Designing a minibinder against a GIY-YIG domain-containing protein

The target, a Patescibacteria group GIY-YIG domain-containing protein or possibly one domain of it: MCRDHWFVYMLRCADGSLYTDVTDDVEGAIHDHNNGGGTAYTRTRQPVFLTYSEEYMNRRDAQRRAASIRRLKRAEKERLLVVANLSALEGPATA

The starting binder, 73 residues long: QSLRERVDAAFRPFADSPHAERIERFRRRLLERMERPLAEQGEPSPRSRALRRSMAAEIARQADVLRELLRSQ

A model of the two together, with the target as the first chain:
Amino acid sequence: MCRDHWFVYMLRCADGSLYTDVTDDVEGAIHDHNNGGGTAYTRTRQPVFLTYSEEYMNRRDAQRRAASIRRLKRAEKERLLVVANLSALEGPATA
Amino acid sequence: QSLRERVDAAFRPFADSPHAERIERFRRRLLERMERPLAEQGEPSPRSRALRRSMAAEIARQADVLRELLRSQ
Repeated sequence: MCRDHWFVYMLRCADGSLYTDVTDDVEGAIHDHNNGGGTAYTRTRQPVFLTYSEEYMNRRDAQRRAASIRRLKRAEKERLLVVANLSALEGPATA
Repeated sequence: QSLRERVDAAFRPFADSPHAERIERFRRRLLERMERPLAEQGEPSPRSRALRRSMAAEIARQADVLRELLRSQ
């Protein structure tokens, strides 16, 4: 079963900033970020919540996407969230 | 004001949009994403209030961006 999937995801932090990362377990990552197990960045900006996720078949592709997203200006990231939510398949909750 | 009321108010200007069905799904998904983490907070707390404030700002922010996107089309 090659259905272990990777996700690029974005969190809205308490200071209004956006955090982008990659994981194979979005729910677990969010829990960790909100319980002091996140990065130095998110640990001081709790609580956080999920604003965006996108599924990939392998880690490398998710990492490339995350790097691309991190290079976007703030306004471009904000547009990405809305466009993605408008265009989204009625996709399942993140796995 | 509840998150549902905030979402409804923020997206009311789009009621006659040619994208109305997709915007309705967007509204629903936004609410679902926000209500679950709030329910997990349990009792009211400074943390749950901070989360609600951040979510209210997010609703306003996404509605503003949507308005700009539709204006530019």

The site on the target includes a helical stretch bearing Glu78, Arg79, Val82, Asn85, Leu86 and Leu89, strands carrying Arg12, Phe49, Leu50 and Thr51, and nearby Asn34, Gln46 and Pro47. The binder faces it with its second and third helices. Every structure and binding outcome here comes from computation, not experiment. Each design mutates the current lead, initially the starting binder, and is compared with it.

1. Problem: Would Leu66Asp, in the binder's third helix, likely compromise its hold on the target? Solution: Yes, the predicted hold is far weaker. Leu66 rests against the target's Val82 and Leu86, whereas with aspartate no reliable binding arrangement emerges. Burying a charge against these greasy side chains is probably too costly. The lead stays.

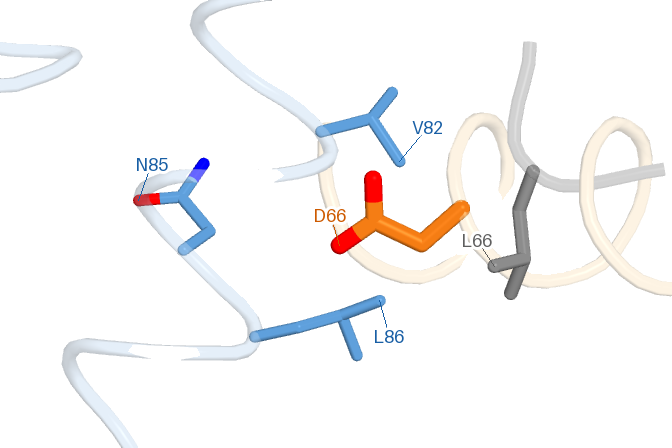
Leu66Asp near target Val82, Asn85 and Leu86, with the old side chain gray, the new one orange and target residues blue. The close-ups each come from a single predicted structure, whose polar contacts are dashed; some don't hold up in repeat predictions, and the text doesn't count them.

2. Problem: With Ile23Leu, Arg33Gln and Arg36Gln in the second helix and Met55Gln in the third, is binding tightened or loosened? Solution: Greatly loosened, by the look of the model, so the lead stands. Position 36 loses its salt bridge to target Glu27, and position 33 trades a hydrogen bond with target Asn85 for one with the Thr51 backbone. Gln55 still meets target Phe49 but is more polar than methionine, while position 23 stays off the interface. The lost bridge and added polarity may both hurt, though neither is isolated.

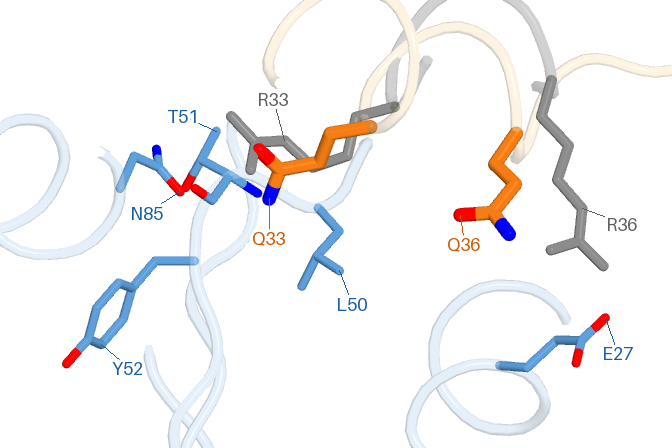
Arg33Gln and Arg36Gln with target Glu27, Thr51 and Asn85.

3. Problem: Please excuse the basic question, but what does Arg25Phe, in the second helix, do to affinity? Solution: It leaves predicted affinity about where it is. Arg25 only grazes target Glu90; the phenylalanine lies against target Leu89, as binder Arg22 now does too. Extra contact at this edge apparently adds little, and the mutation is not kept.

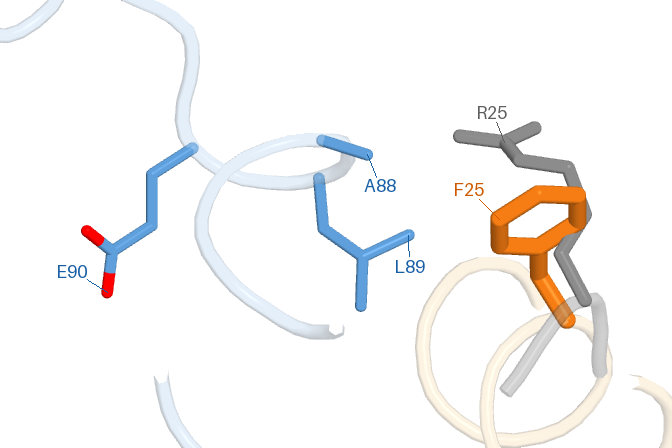
Arg25Phe beside target Leu89 and Glu90.

4. Problem: Would Arg47Glu, in the third helix, likely weaken the hold? Solution: Yes, it is predicted to, and the lead remains. Arg47 hydrogen-bonds to the target's Gln46 and Asn34 backbone and leans on its Pro47. Glutamate merely brushes that proline, probably because it can neither reach as far nor cover as much surface.

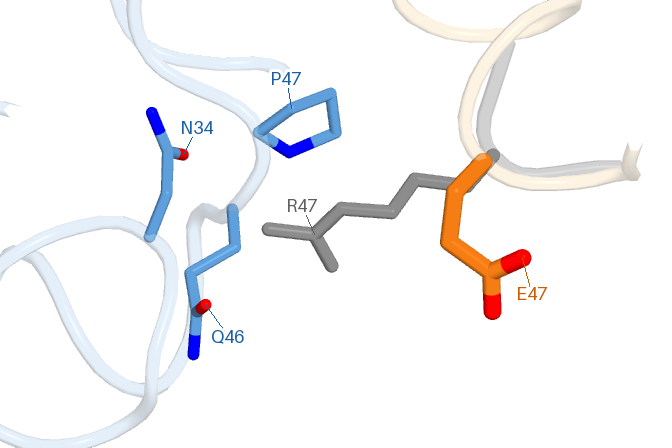
Arg47Glu with target Asn34, Gln46 and Pro47.

5. Problem: With Glu58Ala, Gln62Glu and Leu66Ala, all in the third helix, is binding tightened or loosened? Solution: Sharply loosened in the prediction, which finds no dependable placement for the binder. In the lead, which stays, Glu58 forms a salt bridge with target Arg12 and touches Phe49, while Gln62 and Leu66 cover target Val82. Trimming side chains and putting a charge beside that valine could each contribute.

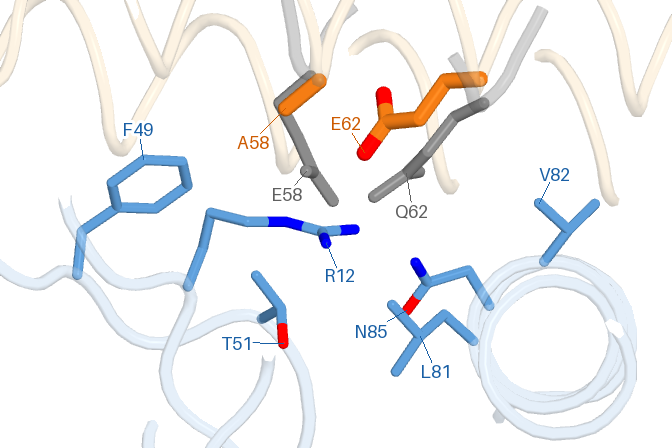
Gln62Glu and Glu58Ala, laid onto the earlier design's pose, near target Arg12, Phe49 and Val82.

6. Problem: A basic question, but what does Arg29Asn, in the second helix, do to affinity? Solution: Predicted affinity hardly moves. A hydrogen bond to the target's Asn85 backbone gives way to contact with its Leu89. Binder Arg33 also lets go of Asn85, while binder Arg22 and Gln62 reach target Leu86 and Leu81, respectively. Gains and losses seem to balance, and the lead is unchanged.

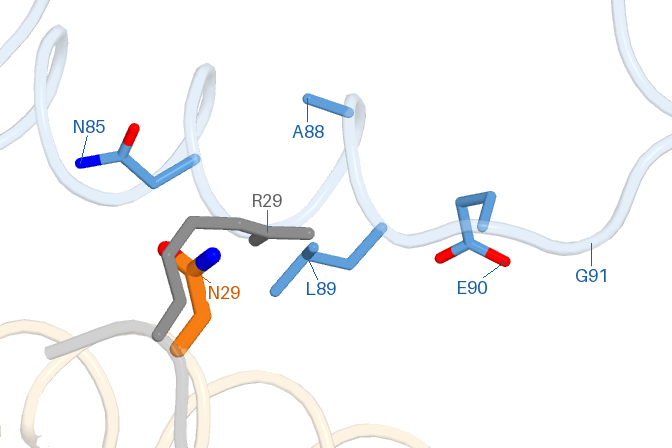
Arg29Asn near target Asn85 and Leu89.

7. Problem: Would Pro37Gln in the second helix, with Ala50Glu and Glu58His in the third, likely compromise the hold? Solution: Unlikely; the hold would probably tighten. Unlike the proline, Gln37 reaches the target, lying against Phe49 and Leu50 and hydrogen-bonding to the Leu50 backbone. His58 replaces the salt bridge to target Arg12 with a hydrogen bond, keeps Phe49 and adds Thr51. Glu50 touches target Pro47, as alanine does. Fuller coverage of the strand may explain the gain, though no single mutation can be credited. All three enter the current lead.

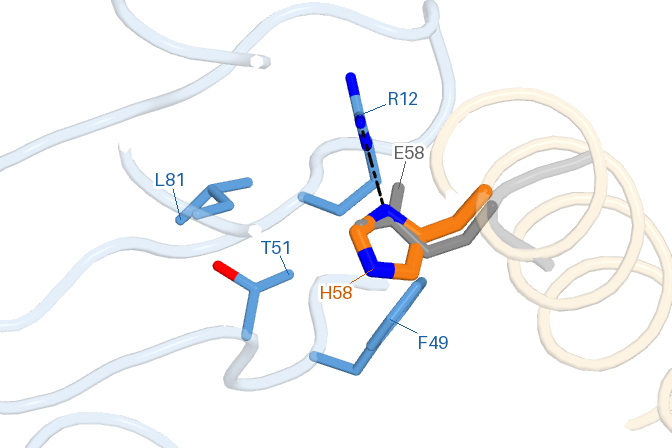
Glu58His with target Arg12, Phe49 and Thr51.

8. Problem: With His58Ser, Arg61Phe and Val65Arg in the third helix, is binding tightened or loosened? Solution: Much loosened, the model suggests, so design 7 remains the lead. Ser58 retains the hydrogen bond to target Arg12 but loses Thr51. Phe61 gives up a salt bridge to target Glu78 and scarcely reaches it. Arg65 keeps target Glu78 and Val82 but loses Arg79, and binder Leu69 parts from target Arg79 and Val82. Together the mutations appear to unseat this end of the helix.

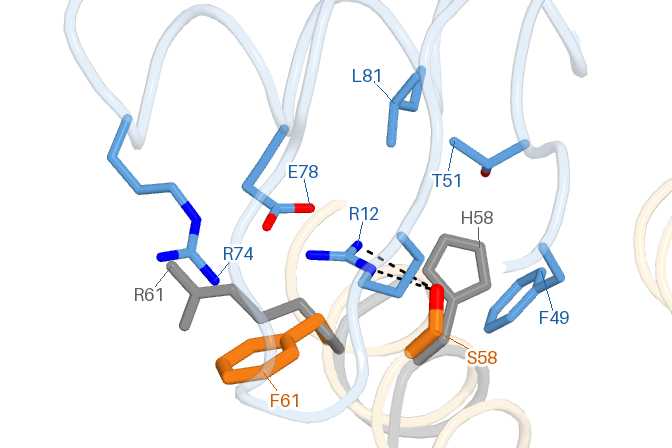
His58Ser and Arg61Phe with target Arg12, Thr51, Arg74 and Glu78.

9. Problem: Forgive the simple question, but what does Gln62Val, in the third helix, do to affinity? Solution: It raises predicted affinity. Both side chains touch target Val82, but with valine, binder His58 also reaches target Leu81, and binder Leu69 reaches target Val83. A compact nonpolar residue probably suits this hydrophobic surface better than an amide and lets the helix settle. This design becomes the current lead.

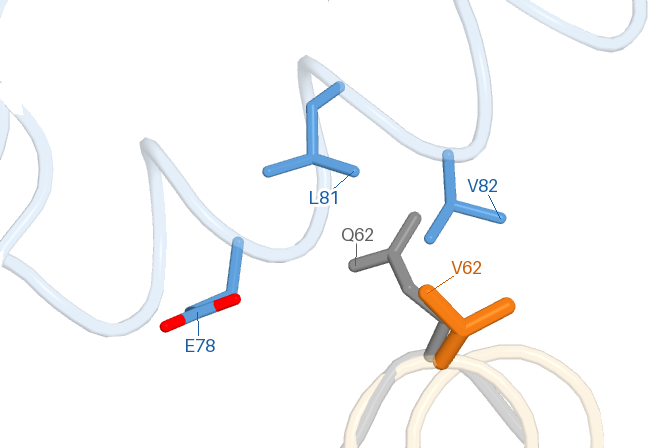
Gln62Val with target Glu78, Leu81 and Val82.

10. Problem: Would Phe26Val, in the second helix, likely compromise the hold? Solution: Yes, the modelled hold weakens. Phe26 spans the target's Val82, Asn85 and Leu86, while valine reaches only Asn85. Being nonpolar is apparently not enough here without the length to cross the patch. The lead keeps its phenylalanine.

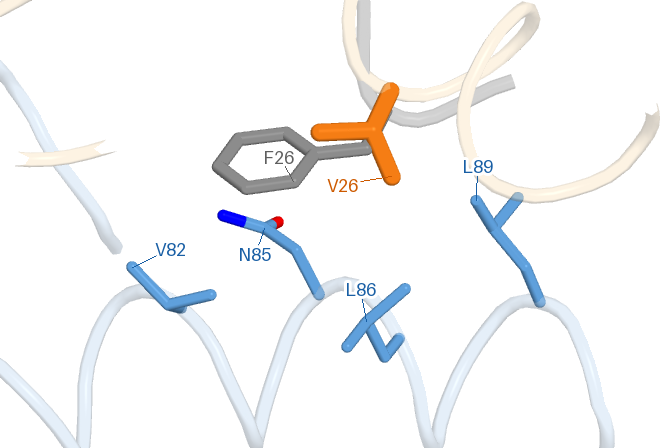
Phe26Val with target Val82, Asn85 and Leu86.

11. Problem: With Arg52Glu in the third helix, is binding tightened or loosened? Solution: Seemingly neither, in the prediction. Neither residue makes lasting contact with the target, which is probably why reversing the charge matters so little. The lead stays.

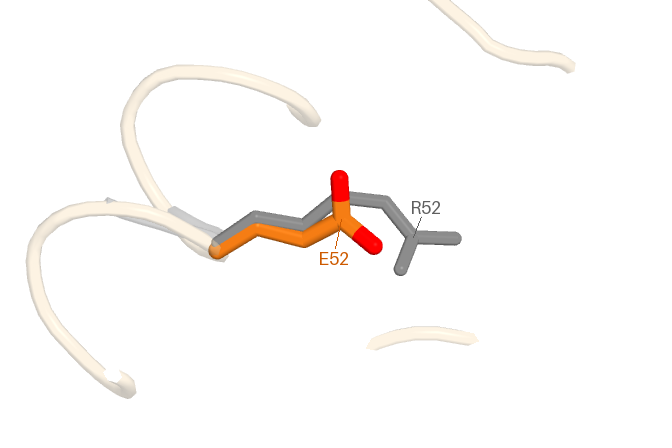
Arg52Glu, with no target residue close enough to draw.

12. Problem: Please excuse another basic question, but what do Arg25Leu and Phe26Asn in the second helix, with Leu51Gln in the third, do to affinity? Solution: They reduce predicted affinity greatly and are dropped. Leu25 only skims target Leu89, which Arg25 rests against in this lead. Asn26 keeps only target Asn85, as valine does in design 10. Gln51 holds on to target Pro47 and hydrogen-bonds to the Val48 backbone, but leaves Phe49. The new bond seemingly cannot repay the nonpolar contact lost in both helices.

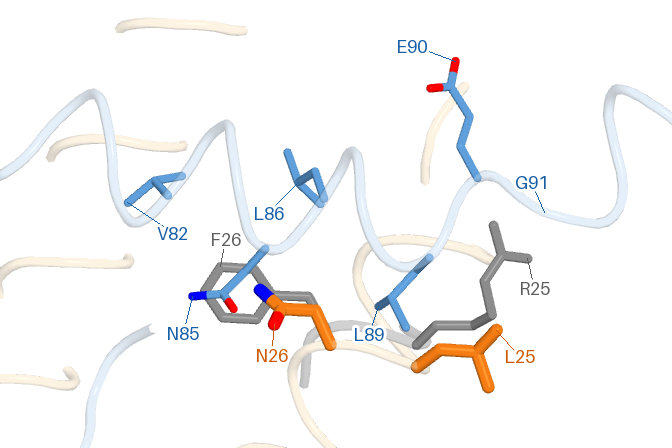
Phe26Asn and Arg25Leu with target Val82, Asn85, Leu86 and Leu89.

13. Problem: Would Phe26Met and Gln37Asn in the second helix, with Leu51Lys and Leu69Phe in the third, likely compromise the hold? Solution: Yes, a weaker hold is expected, and the lead stands. Met26 preserves the phenylalanine's contacts, but the shorter Asn37 loses target Phe49 and the Leu50 backbone. Lys51 also leaves Phe49, and Phe69 shifts from the target's Val82 and Val83 to Val83 and Leu86. Uncovering Phe49 is a plausible cause, though not an isolated one.

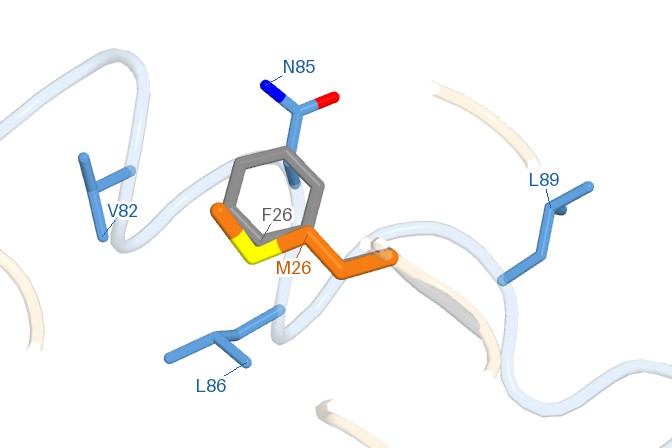
Phe26Met with target Val82, Asn85 and Leu86.

14. Problem: With Arg22Leu in the second helix, is binding tightened or loosened? Solution: Apparently neither; computed binding is about the same. Leucine gives up a salt bridge to target Glu90 but nestles against Leu86, Leu89 and Glu90, and binder Phe26 now reaches Leu89 too. The exchange looks even, and the lead is unchanged.

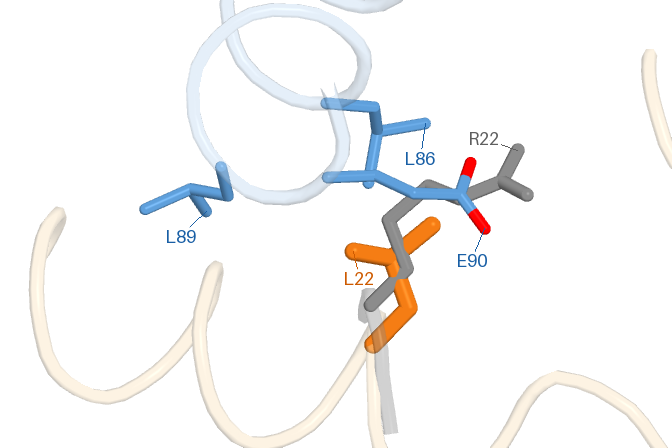
Arg22Leu with target Leu86, Leu89 and Glu90.

15. Problem: To ask simply, what do Arg33Trp and Gln37Leu in the second helix, with Val65Glu and Leu66Pro in the third, do to affinity? Solution: Predicted affinity falls steeply, with no trustworthy docked arrangement. In the lead, which stays, Arg33 and Gln37 hydrogen-bond to the target backbone at Thr51 and Leu50, while Val65 and Leu66 flank target Val82. The mutations remove those bonding groups, put a charge beside the valine and insert a helix-breaking proline; any could contribute.

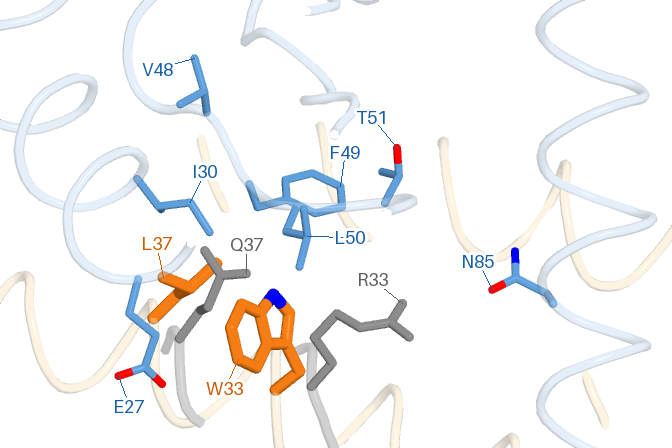
Arg33Trp and Gln37Leu near target Phe49, Leu50 and Thr51.

16. Problem: Would Ala39Arg, in the second helix, likely compromise the hold? Solution: Unlikely; the hold probably stays the same. Neither side chain engages the target, and binder Gln37 simply moves its hydrogen bond from the target's Leu50 backbone to that of Val48. The mutation is not kept.

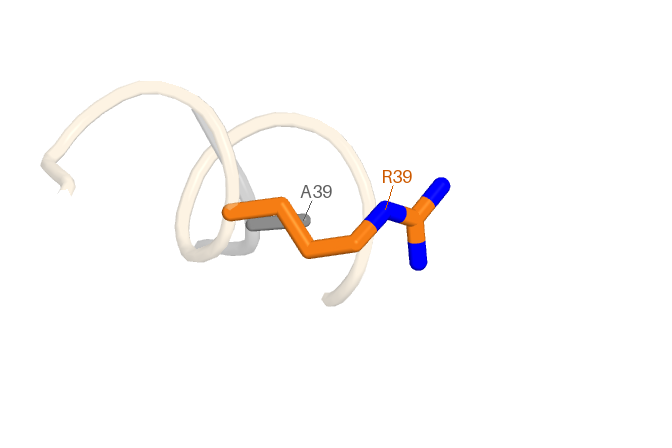
Ala39Arg, with no target residue near enough to show.

17. Problem: With Arg22Leu, Arg27Lys and Gln41Ile in the second helix and Arg47Phe in the third, is binding tightened or loosened? Solution: Tightened, by the look of the model, and all four are kept. Phe47 replaces arginine's hydrogen bonds with broad contact across the target's Asn34, Gln46 and Pro47. Leu22 repeats its contacts from design 14, where alone it changes little, and positions 27 and 41 remain off the interface. That makes the aromatic ring the likeliest contributor, although it is never tested alone.

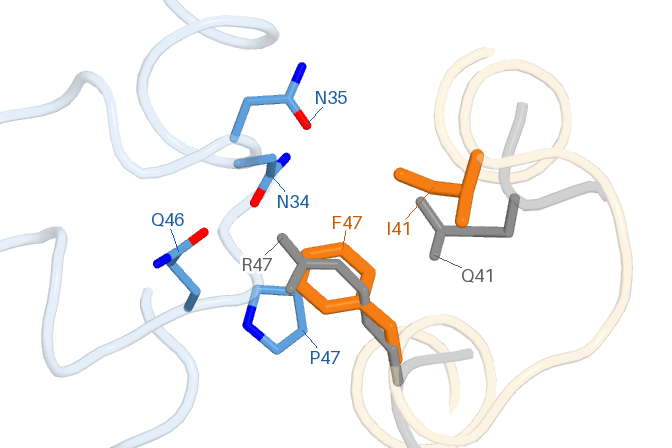
Arg47Phe and Gln41Ile with target Asn34, Gln46 and Pro47.

Design 17 is the best overall. It accumulates the mutations of designs 7, 9 and 17, has a confidently modelled interface, and is predicted to bind far better than the starting binder.

Its sequence: QSLRERVDAAFRPFADSPHAELIERFKRRLLERMERQLAEIGEPSPFSRELRRSMAAHIARVADVLRELLRSQ

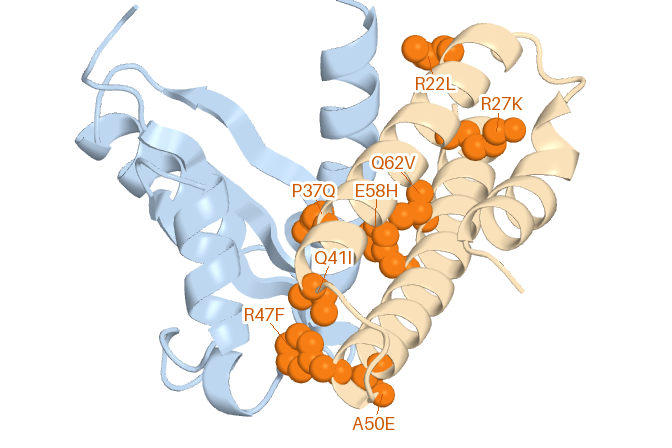
The whole final complex, with the target pale blue, the binder pale orange and side chains that differ from the start as orange spheres.

The predictions favor nonpolar cover over two parts of this target. Around its Val82 and Leu86, they favor a large hydrophobic residue at binder position 26, a compact valine at 62, and the retained Val65, Leu66 and Leu69. Around its Pro47 and Phe49, the best design keeps binder Met34, Leu51 and Met55 and adds Phe47; position 47 seems to need a long or broad side chain.

Polar groups appear useful where they reach a partner: binder Arg33 and Gln37 at the target's strand backbone, His58 at its Arg12, and Arg61 at its Glu78. That evidence comes from combined mutations and is less certain. The single mutations tried at binder positions 22, 25, 29, 39 and 52 make little predicted difference.

The predictions disfavor aspartate at binder position 66, a short side chain at 26 and glutamate at 47. More tentatively, they argue against polar replacements for binder Leu51 and Met55, and against new charges or a proline facing target Val82.